# Fitting a minibinder to a secreted Chitinophagaceae protein

The site on this secreted Chitinophagaceae protein posed a problem of mixed chemistry. Its strands carried aromatic and aliphatic side chains, while acidic loops and arginines lay close by. A binder had to cover the nonpolar surface without stranding the polar groups around it.

Target sequence: MKNLITSLLILIGFAAAGQTSGNGLKADASYCNVRFGYCIKYPEAVLFPQEESANSDGRVFFNKKDETVLAVFGRFNQDENGDPITLAKQYKDDLARLQKEATITYKSLGKDFYVISGKRKGKTFYHKMILKNDAFCFALLEYSDAEKAVFDKYAGVVASTFK

Starting minibinder, 90 residues: MKIIKITIPVKPGSILTIPIEEGLKAEPINKRKDRSDFIIKPKPDHIEIVLPQFNIPPHFLKLKLSDGTIIRLKLEDGKLEIEIEIPEED

Folding the sequences together gives this model.
């Protein structure tokens, strides 16, 4: 009888110590780009947006060590002649480029987006591209293996909030 | 026709300076001039070009100078390809 009460109190104390489980990333800030019309949510406690690029295409976001972890930007869908590039061609070219230097762990091509993720040079990356109007808009998440506990869950936020 | 091809490594957002003869004018000849990923700043004896800060997908620029010279840029993955096509006659 006494051991059950003591064990219950230990579990309550252990549950209070488990408060770190409630400290997942809070993606409570937003960046919306006027030029290309995309938006994304990001955790302002751990990602610090830098000045918007000179041509207003997007932003990089630093971690606390001033390293780039997220880049969000758009570019118009055009080749060197100004002709549209197909979503499938852009996907194939990106995938081929990444495969030369990375291990691909996930890839998906949809109607108006693609995702490529994997590992390279001691880092994990999650790349999402969306086709929005006449533009390819990119959210490029890449972080060191030491930061996986912080940023692994953020890839799901990129997937659901980058549009 | 003379064609010069150069490939150099570049950092995102770098400024490229291309010397030109004084008085030459440069303009984009892409189908949609208002859709450049580059910032082009013509000067009397050179062109300043601010490269895109984001260089993973290919970025393209095509410029025509008033003497008929065509300058093509391709930026991808930190590498800038520069192709200059110089007319030799008319």
């Amino acid at each position: 009888m006494k051991n059950l009460i003591t064990s219950l109190l230990i579990l309550i104390g252990f549950a209070a110590a488990g408060q770190t489980s409630g400290n997942g990333l809070k993606a409570d800030a937003s960046y919306c780009n006027v030029r290309f019309g995309y938006c994304i949510k990001y955790p302002e406690a751990v990602l610090f947006p830098q000045e918007e690029s000179a041509n207003s295409d997007g932003r990089v976001f630093f971690n606390k060590k001033d390293e780039t972890v997220l880049a969000v930007f758009g570019r118009f869908n055009q080749d060197e002649n100004g002709d549209p590039i197909t979503l499938a061609k852009q996907y194939k070219d990106d995938l081929a480029r990444l495969q030369k230097e990375a291990t691909i762990t996930y890839k998906s091509l949809g109607k108006d987006f693609y995702v490529i993720s994997g590992k390279r040079k001691g880092k994990t990356f999650y790349h999402k591209m969306i086709l929005k109007n006449d533009a390819f808009c990119f959210a490029l998440l890449e972080y060191s293996d030491a930061e996986k506990a912080v940023f692994d869950k953020y890839a799901g936020v990129v997937a659901s909030t980058f549009k | 026709m003379k064609i010069i091809k150069i490939t150099i490594p570049v950092k995102p957002g770098s400024i490229l300076t291309i010397p030109i003869e004084e008085g030459l004018k440069a303009e984009p000849i892409n189908k949609r001039k208002d859709r450049s990923d580059f910032i082009i700043k013509p000067k009397p004896d050179h062109i300043e070009i601010v490269l895109p800060q984001f260089n993973i997908p290919p970025h393209f620029l095509k410029l025509k100078l008033s003497d008929g010279t065509i300058i093509r840029l391709k930026l991808e993955d930190g590498k800038l390809e520069i192709e200059i096509e110089i007319p030799e006659e008319d």

All structures and binding effects described here were computed, and none was measured. Each candidate was made from the current lead and compared with it. Substitutions always refer to the binder.

## The loops facing the target's strands and helices

For binding to the target, Pro57→His was predicted to be beneficial. This loop proline had rested against the target's Arg75 and Phe138. Histidine kept that packing and hydrogen-bonded to the target's helical Gln90 and Asp94, which a proline side chain cannot do. Those bonds plausibly helped, although the pose also shifted and some contacts changed elsewhere. The candidate became the current lead.

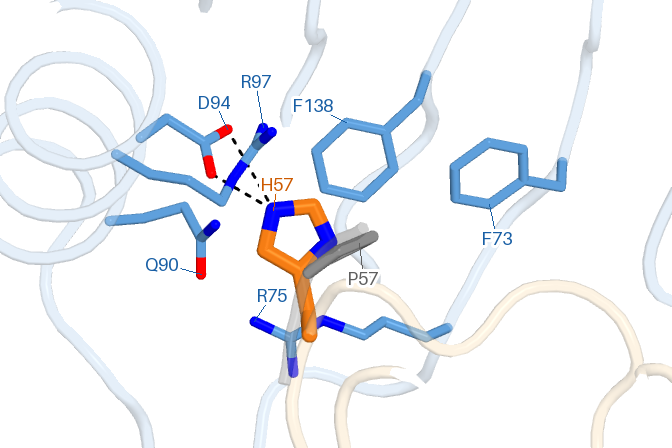
Pro57→His near target Arg75, Gln90, Asp94 and Phe138, with the old side chain gray, the new one orange and target residues blue. Only one of the repeated predictions is pictured each time, with dashes for its possible hydrogen bonds; some don't hold up in repeat predictions, and the text doesn't count them.

Following Asp37→Asn + Ile56→Gln, the binder was expected to bind more tightly, and both substitutions were carried forward. In the starting design, the binder's Asp37 had sat near the like-charged target Asp57. Neutral asparagine hydrogen-bonded to that carboxylate and added bonds to the backbone of target Arg35 and Gly74. Gln56 settled against target Phe73, which isoleucine had only grazed. The two contributions were not separated.

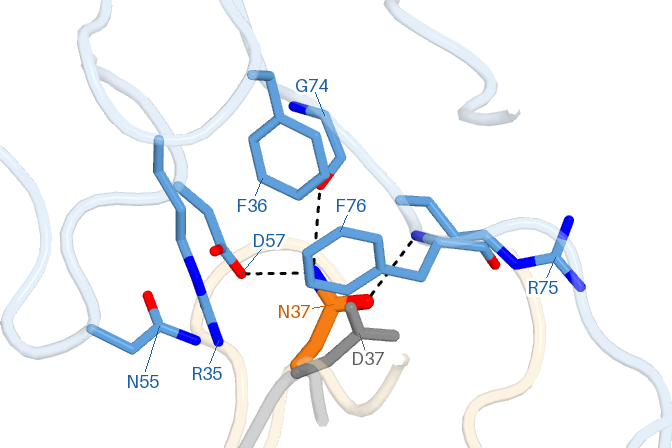
Asp37→Asn among target Arg35, Asn55, Asp57, Gly74 and Phe76.

Pro28→Asp + Arg35→Tyr + His57→Trp + Phe60→Val gave what was probably a better binder in the model, and it became the current lead. Tyr35 kept the arginine's contacts with target Phe76 and Gln78, added packing on Asn77 and Asp134, and hydrogen-bonded to the latter. Trp57 gave up histidine's hydrogen bonds but reached target Phe73 with its larger ring. Val60, on a strand, gained a backbone bond to target Gln78, and binder Lys74 paired with target Glu80. Position 28 made no lasting contact. No single substitution could be credited.

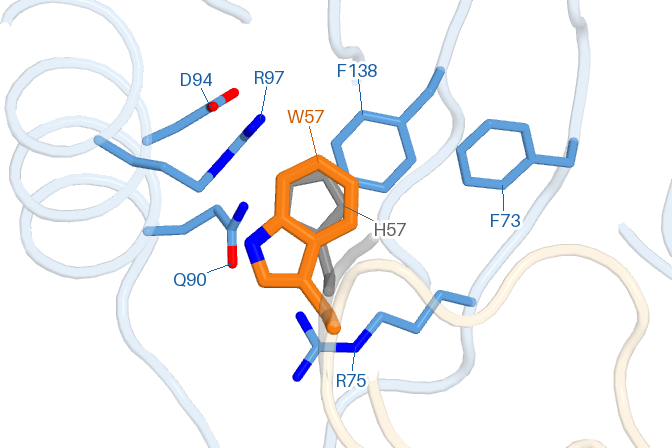
His57→Trp beside target Phe73, Arg75, Asp94 and Phe138.

## The acidic edge and the nonpolar strand surface

For binding, Lys31→Arg + Gln56→Leu + Val60→Ala + Lys74→Met was predicted to be harmful. Arg31 preserved the salt bridge to target Asp83, but uncharged Met74 could only lean on target Glu80. Ala60 lost the backbone bond to target Gln78, and Leu56 left target Phe73. A looser hold on the acidic loop may have contributed, and the lead was kept.

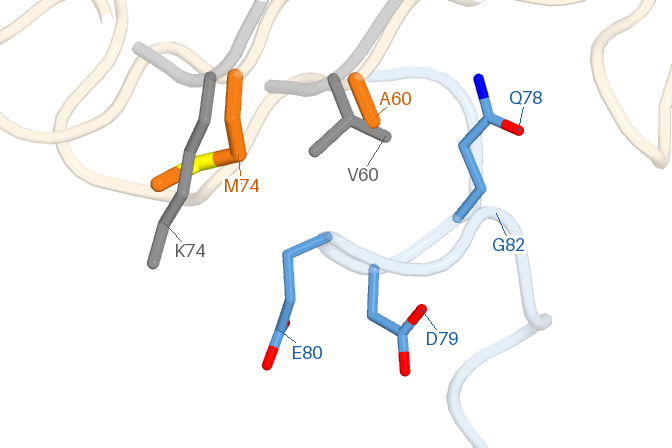
Val60→Ala + Lys74→Met beside target Gln78, Asp79 and Glu80.

After Ser36→Asp + Phe54→Lys + Gln56→Met + Val60→Ile, the binder was expected to bind far less tightly. The model could not place it reliably, so new contacts could not be read. In the lead, Phe54 had lain across the target's Gly58, Arg59, Val60 and Phe73. A charged lysine would seem a poor match for that largely nonpolar surface, though the other substitutions could also have mattered.

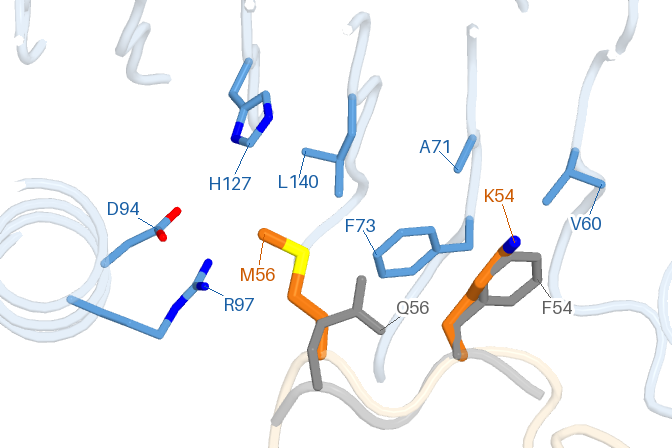
Phe54→Lys + Gln56→Met laid onto the earlier design's pose, near target Val60, Ala71, Phe73 and Leu140.

Arg32→Lys + Trp57→Phe was modelled as probably a worse binder. Arg32 had formed a salt bridge with target Asp134, bonded to the backbone of Asn77 and packed on Pro84. Lysine held none of these steadily, which suggested that charge alone could not replace the branched guanidinium group. The smaller ring at 57 also lost target Phe73, so the cost could have come from either position.

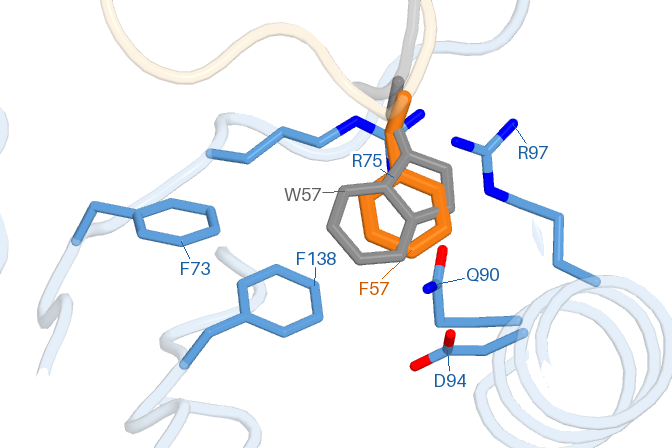
Trp57→Phe near target Phe73, Arg75, Asp94 and Phe138.

For binding to the target, Arg32→His + Asn37→Phe + Pro58→Met + Lys74→Leu was predicted to be very harmful. No dependable arrangement of the complex emerged. The candidate removed the binder's charged partners for target Asp134 and Glu80, and put a bulky ring where the Asn37 amide had bonded to target Asp57 and nearby backbone. Any of these might have disrupted docking.

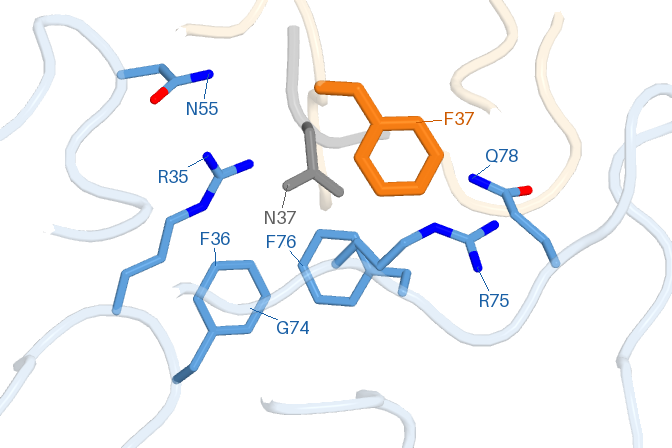
Asn37→Phe near target Arg35, Asn55, Gly74 and Phe76.

Following Asn30→His + Lys31→Gly + Trp57→His + Lys74→Arg, much weaker binding was expected. His30 found new contacts along the target's Asp79–Gly82 loop, but Gly31 lost the salt bridge to Asp83 and Arg74 failed to hold Glu80. His57 lost target Phe73 without regaining its earlier hydrogen bonds. New salt bridges from binder Glu76 and Asp77 to target Arg97 apparently did not compensate.

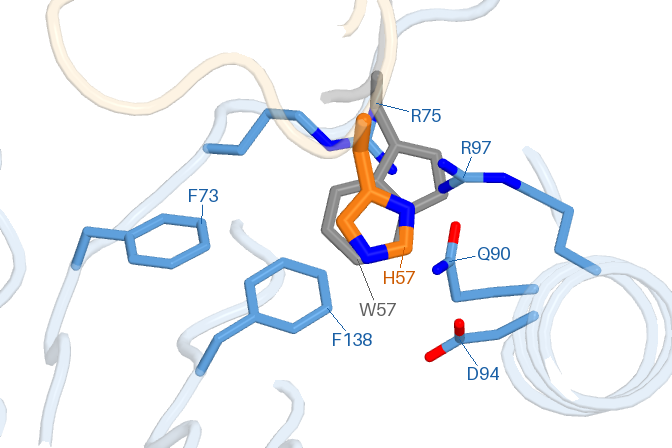
Trp57→His near target Phe73, Arg75, Gln90 and Asp94.

Pro52→Ile + Phe54→Tyr was computed to be probably a far worse binder, and its position on the target was uncertain. Pro52 had hardly reached target Asn55 and Asp57, but its rigid ring may have shaped the loop carrying Phe54. Alternatively, tyrosine's hydroxyl may have fitted poorly against the target's strands. The pair could not distinguish these explanations.

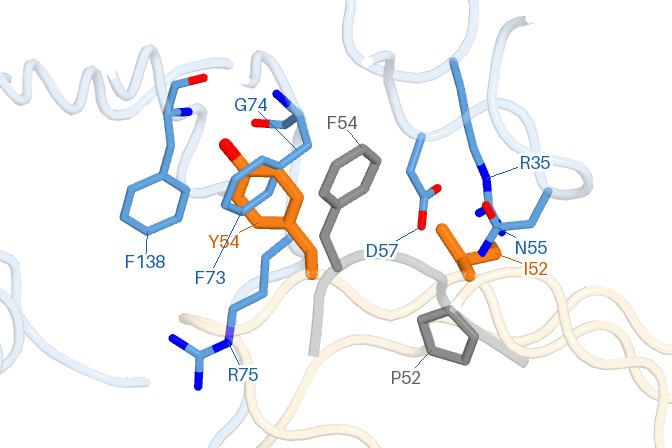
Pro52→Ile + Phe54→Tyr laid onto the earlier design's pose, near target Asn55, Asp57, Phe73 and Arg75.

## Around the target's Arg75, Phe76 and Asn55

For binding, Trp57→Asp was predicted to be inconsequential. Aspartate abandoned the indole's packing on target Phe73, Asp94 and Phe138, but formed salt bridges with Arg75 and Arg97 and a hydrogen bond to Gln90. Charge pairing seemed to make up for the lost packing, as might happen where aromatic and basic residues adjoin. The lead retained tryptophan.

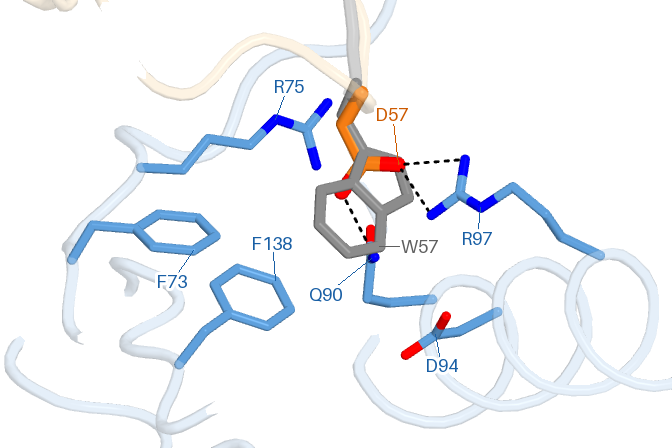
Trp57→Asp near target Arg75, Gln90, Arg97 and Phe138.

With Tyr35→Arg + Gln56→Pro + Trp57→Gly + Val60→Phe, the binder was expected to bind far less tightly. Arg35 formed a salt bridge with target Asp134 but lost tyrosine's packing there and on Asn77. Pro56 touched target Phe73 and Phe138, while Gly57 offered only a backbone bond to Arg75, with no side chain for packing or charge pairing. Phe60 lost the backbone bond to target Gln78. The individual costs remained unresolved.

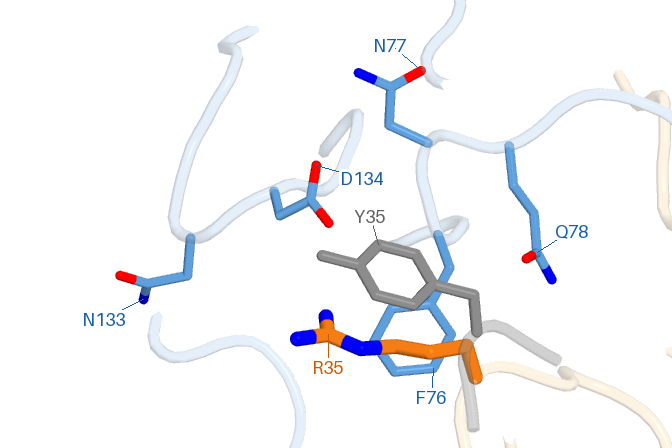
Tyr35→Arg beside target Phe76, Asn77, Gln78 and Asp134.

Ile39→Leu was modelled as probably a neutral change and was not carried forward. Both isomers packed against target Asn55 from the same binder strand, suggesting that this contact was indifferent to where the side chain branched.

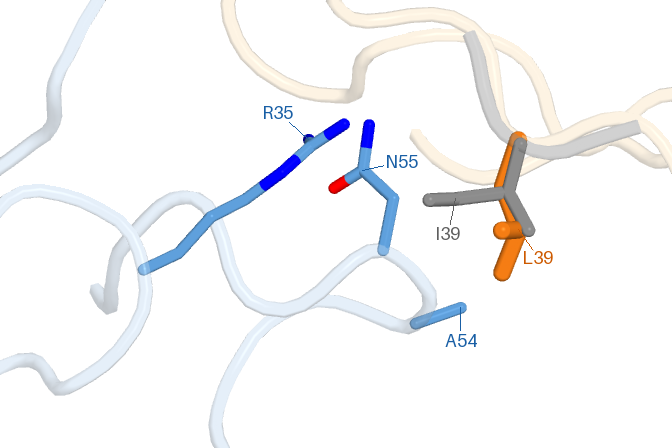
Ile39→Leu beside target Ala54 and Asn55.

For binding to the target, Tyr35→Glu + Phe54→Ser was predicted to be strongly harmful. Glu35 kept target Phe76 and Gln78 but lost Asn77 and Asp134, whose carboxylate would tend to repel it. Ser54 touched only target Phe73, giving up the rest of the ring's footprint. The pose shifted, consistent with two supports weakening together.

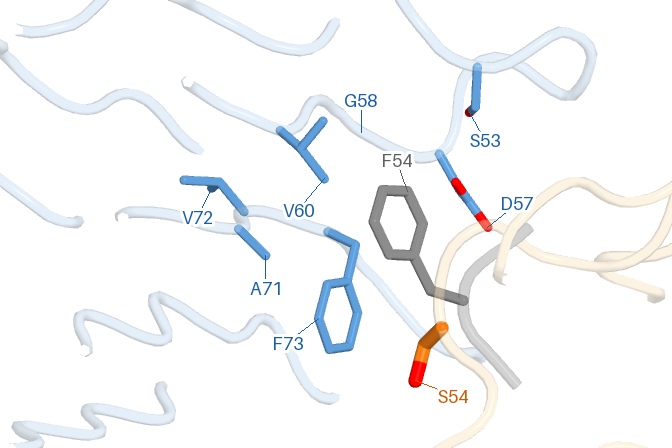
Phe54→Ser near target Gly58, Val60, Ala71 and Phe73.

Following Asn30→His + Tyr35→Phe, the binder was expected to bind much less tightly. Phe35 left the target's Phe76–Gln78 stretch and Asp134 for Phe73 and Arg75, while position 30 moved from the fringe of target Gln78 to Asn55. The tyrosine hydroxyl may have helped to locate this loop, but His30 could also have driven the rearrangement.

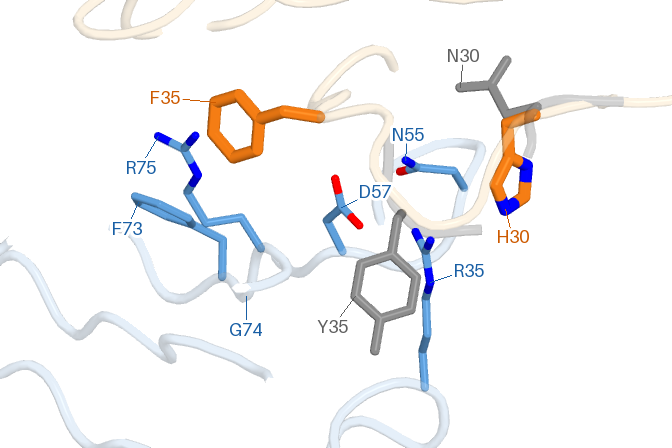
Asn30→His + Tyr35→Phe, with the old binder laid onto the new pose, near target Asn55, Phe73 and Arg75.

## The loop between binder positions 54 and 58

Pro58→Arg gave a binder that was, by prediction, probably worse. Arginine kept proline's packing on target Glu80 and added a salt bridge to it, yet binder Val60 lost its backbone bond to target Gln78. Proline may have held the loop in a shape that was worth more than the added charge pair.

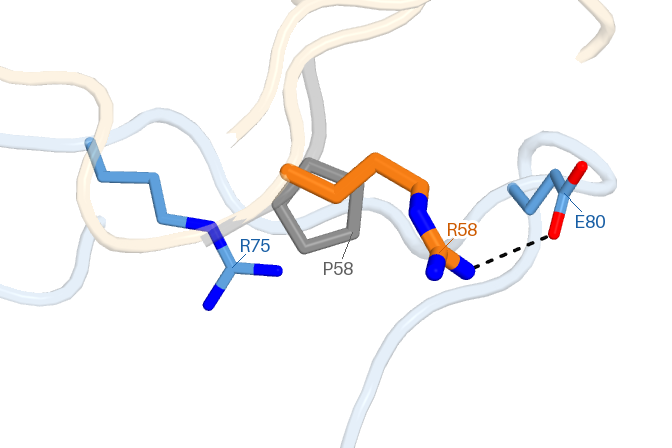
Pro58→Arg beside target Arg75 and Glu80.

For binding, Phe54→Leu was predicted to be very harmful. Leucine retained target Phe73 but lost Gly58, Arg59 and Val60, and binder Tyr35, Asn37 and Val50 each lost some packing as well. Since this substitution stood alone, it suggested that hydrophobicity was insufficient here and that the broad, flat phenyl ring helped to seat the wider interface.

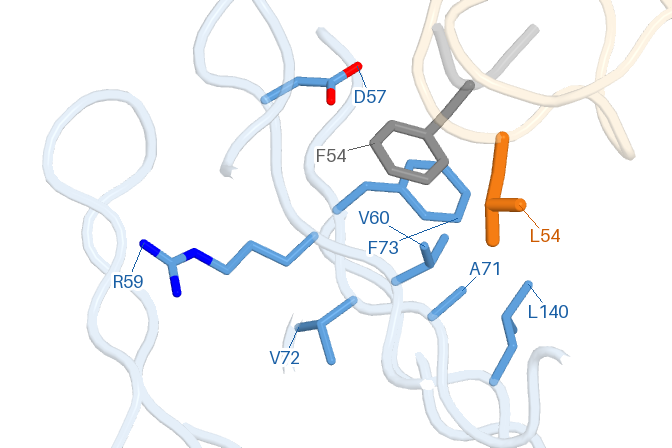
Phe54→Leu near target Arg59, Val60, Ala71 and Phe73.

Following Gln56→Ile, the binder was expected to bind about as tightly as the current lead, which stayed unchanged. The side chain traded contact with target Phe73 for contact with Arg97. Restoring the starting residue thus had no clear cost, implying that the lead did not depend on glutamine here.

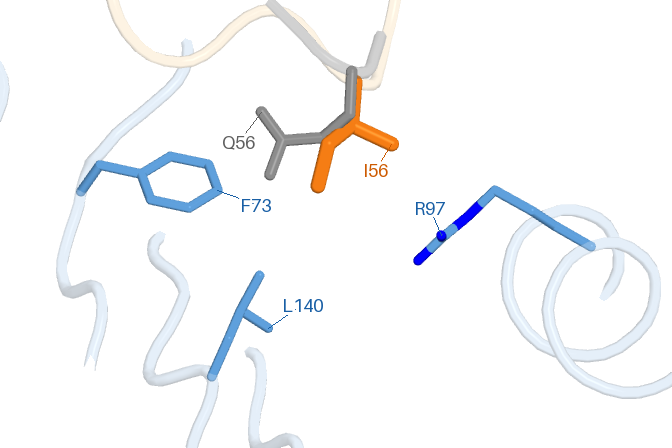
Gln56→Ile near target Phe73, Arg97 and Leu140.

## What the predictions favor at this site

The best design overall carried Pro28→Asp + Arg35→Tyr + Asp37→Asn + Ile56→Gln + Pro57→Trp + Phe60→Val. It was predicted to bind far better than the starting design, with a confidently modelled interface.

Final sequence: MKIIKITIPVKPGSILTIPIEEGLKAEDINKRKDYSNFIIKPKPDHIEIVLPQFNQWPHVLKLKLSDGTIIRLKLEDGKLEIEIEIPEED

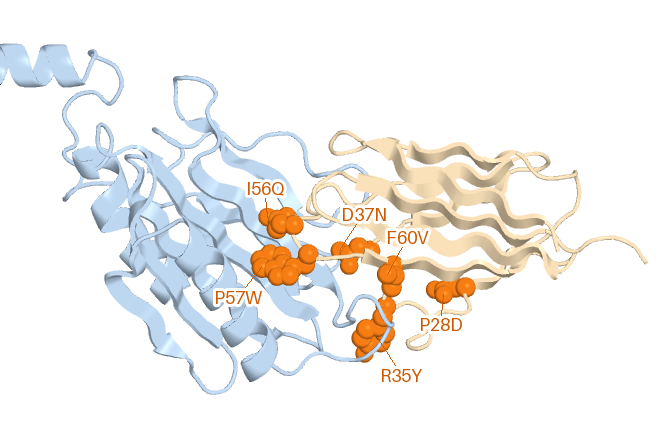
The whole final complex, with the target pale blue, the binder pale orange and side chains that differ from the start as orange spheres.

The predictions most clearly favored phenylalanine at binder position 54, spanning the target's Gly58–Val60 strand and Phe73. Every candidate that replaced it fared far worse, although only leucine was tested alone. Position 57 appeared to need a side chain that engaged the surroundings of target Arg75, through either tryptophan's packing or aspartate's salt bridges. Proline was preferred to arginine at 58, whereas 39 accepted isoleucine or leucine and 56 accepted glutamine or isoleucine.

Evidence for the polar rim came from grouped substitutions and was less certain. It favored Tyr35 against target Phe76 and Asp134, a neutral Asn37 beside target Asp57, and Val60 with its backbone bonded to target Gln78. It also favored keeping binder Lys31, Arg32 and Lys74 opposite target Asp83, Asp134 and Glu80, respectively. The changes to avoid, on these predictions, were shrinking the ring at 54, stripping those basic partners, and gaining a salt bridge at the expense of a backbone hydrogen bond.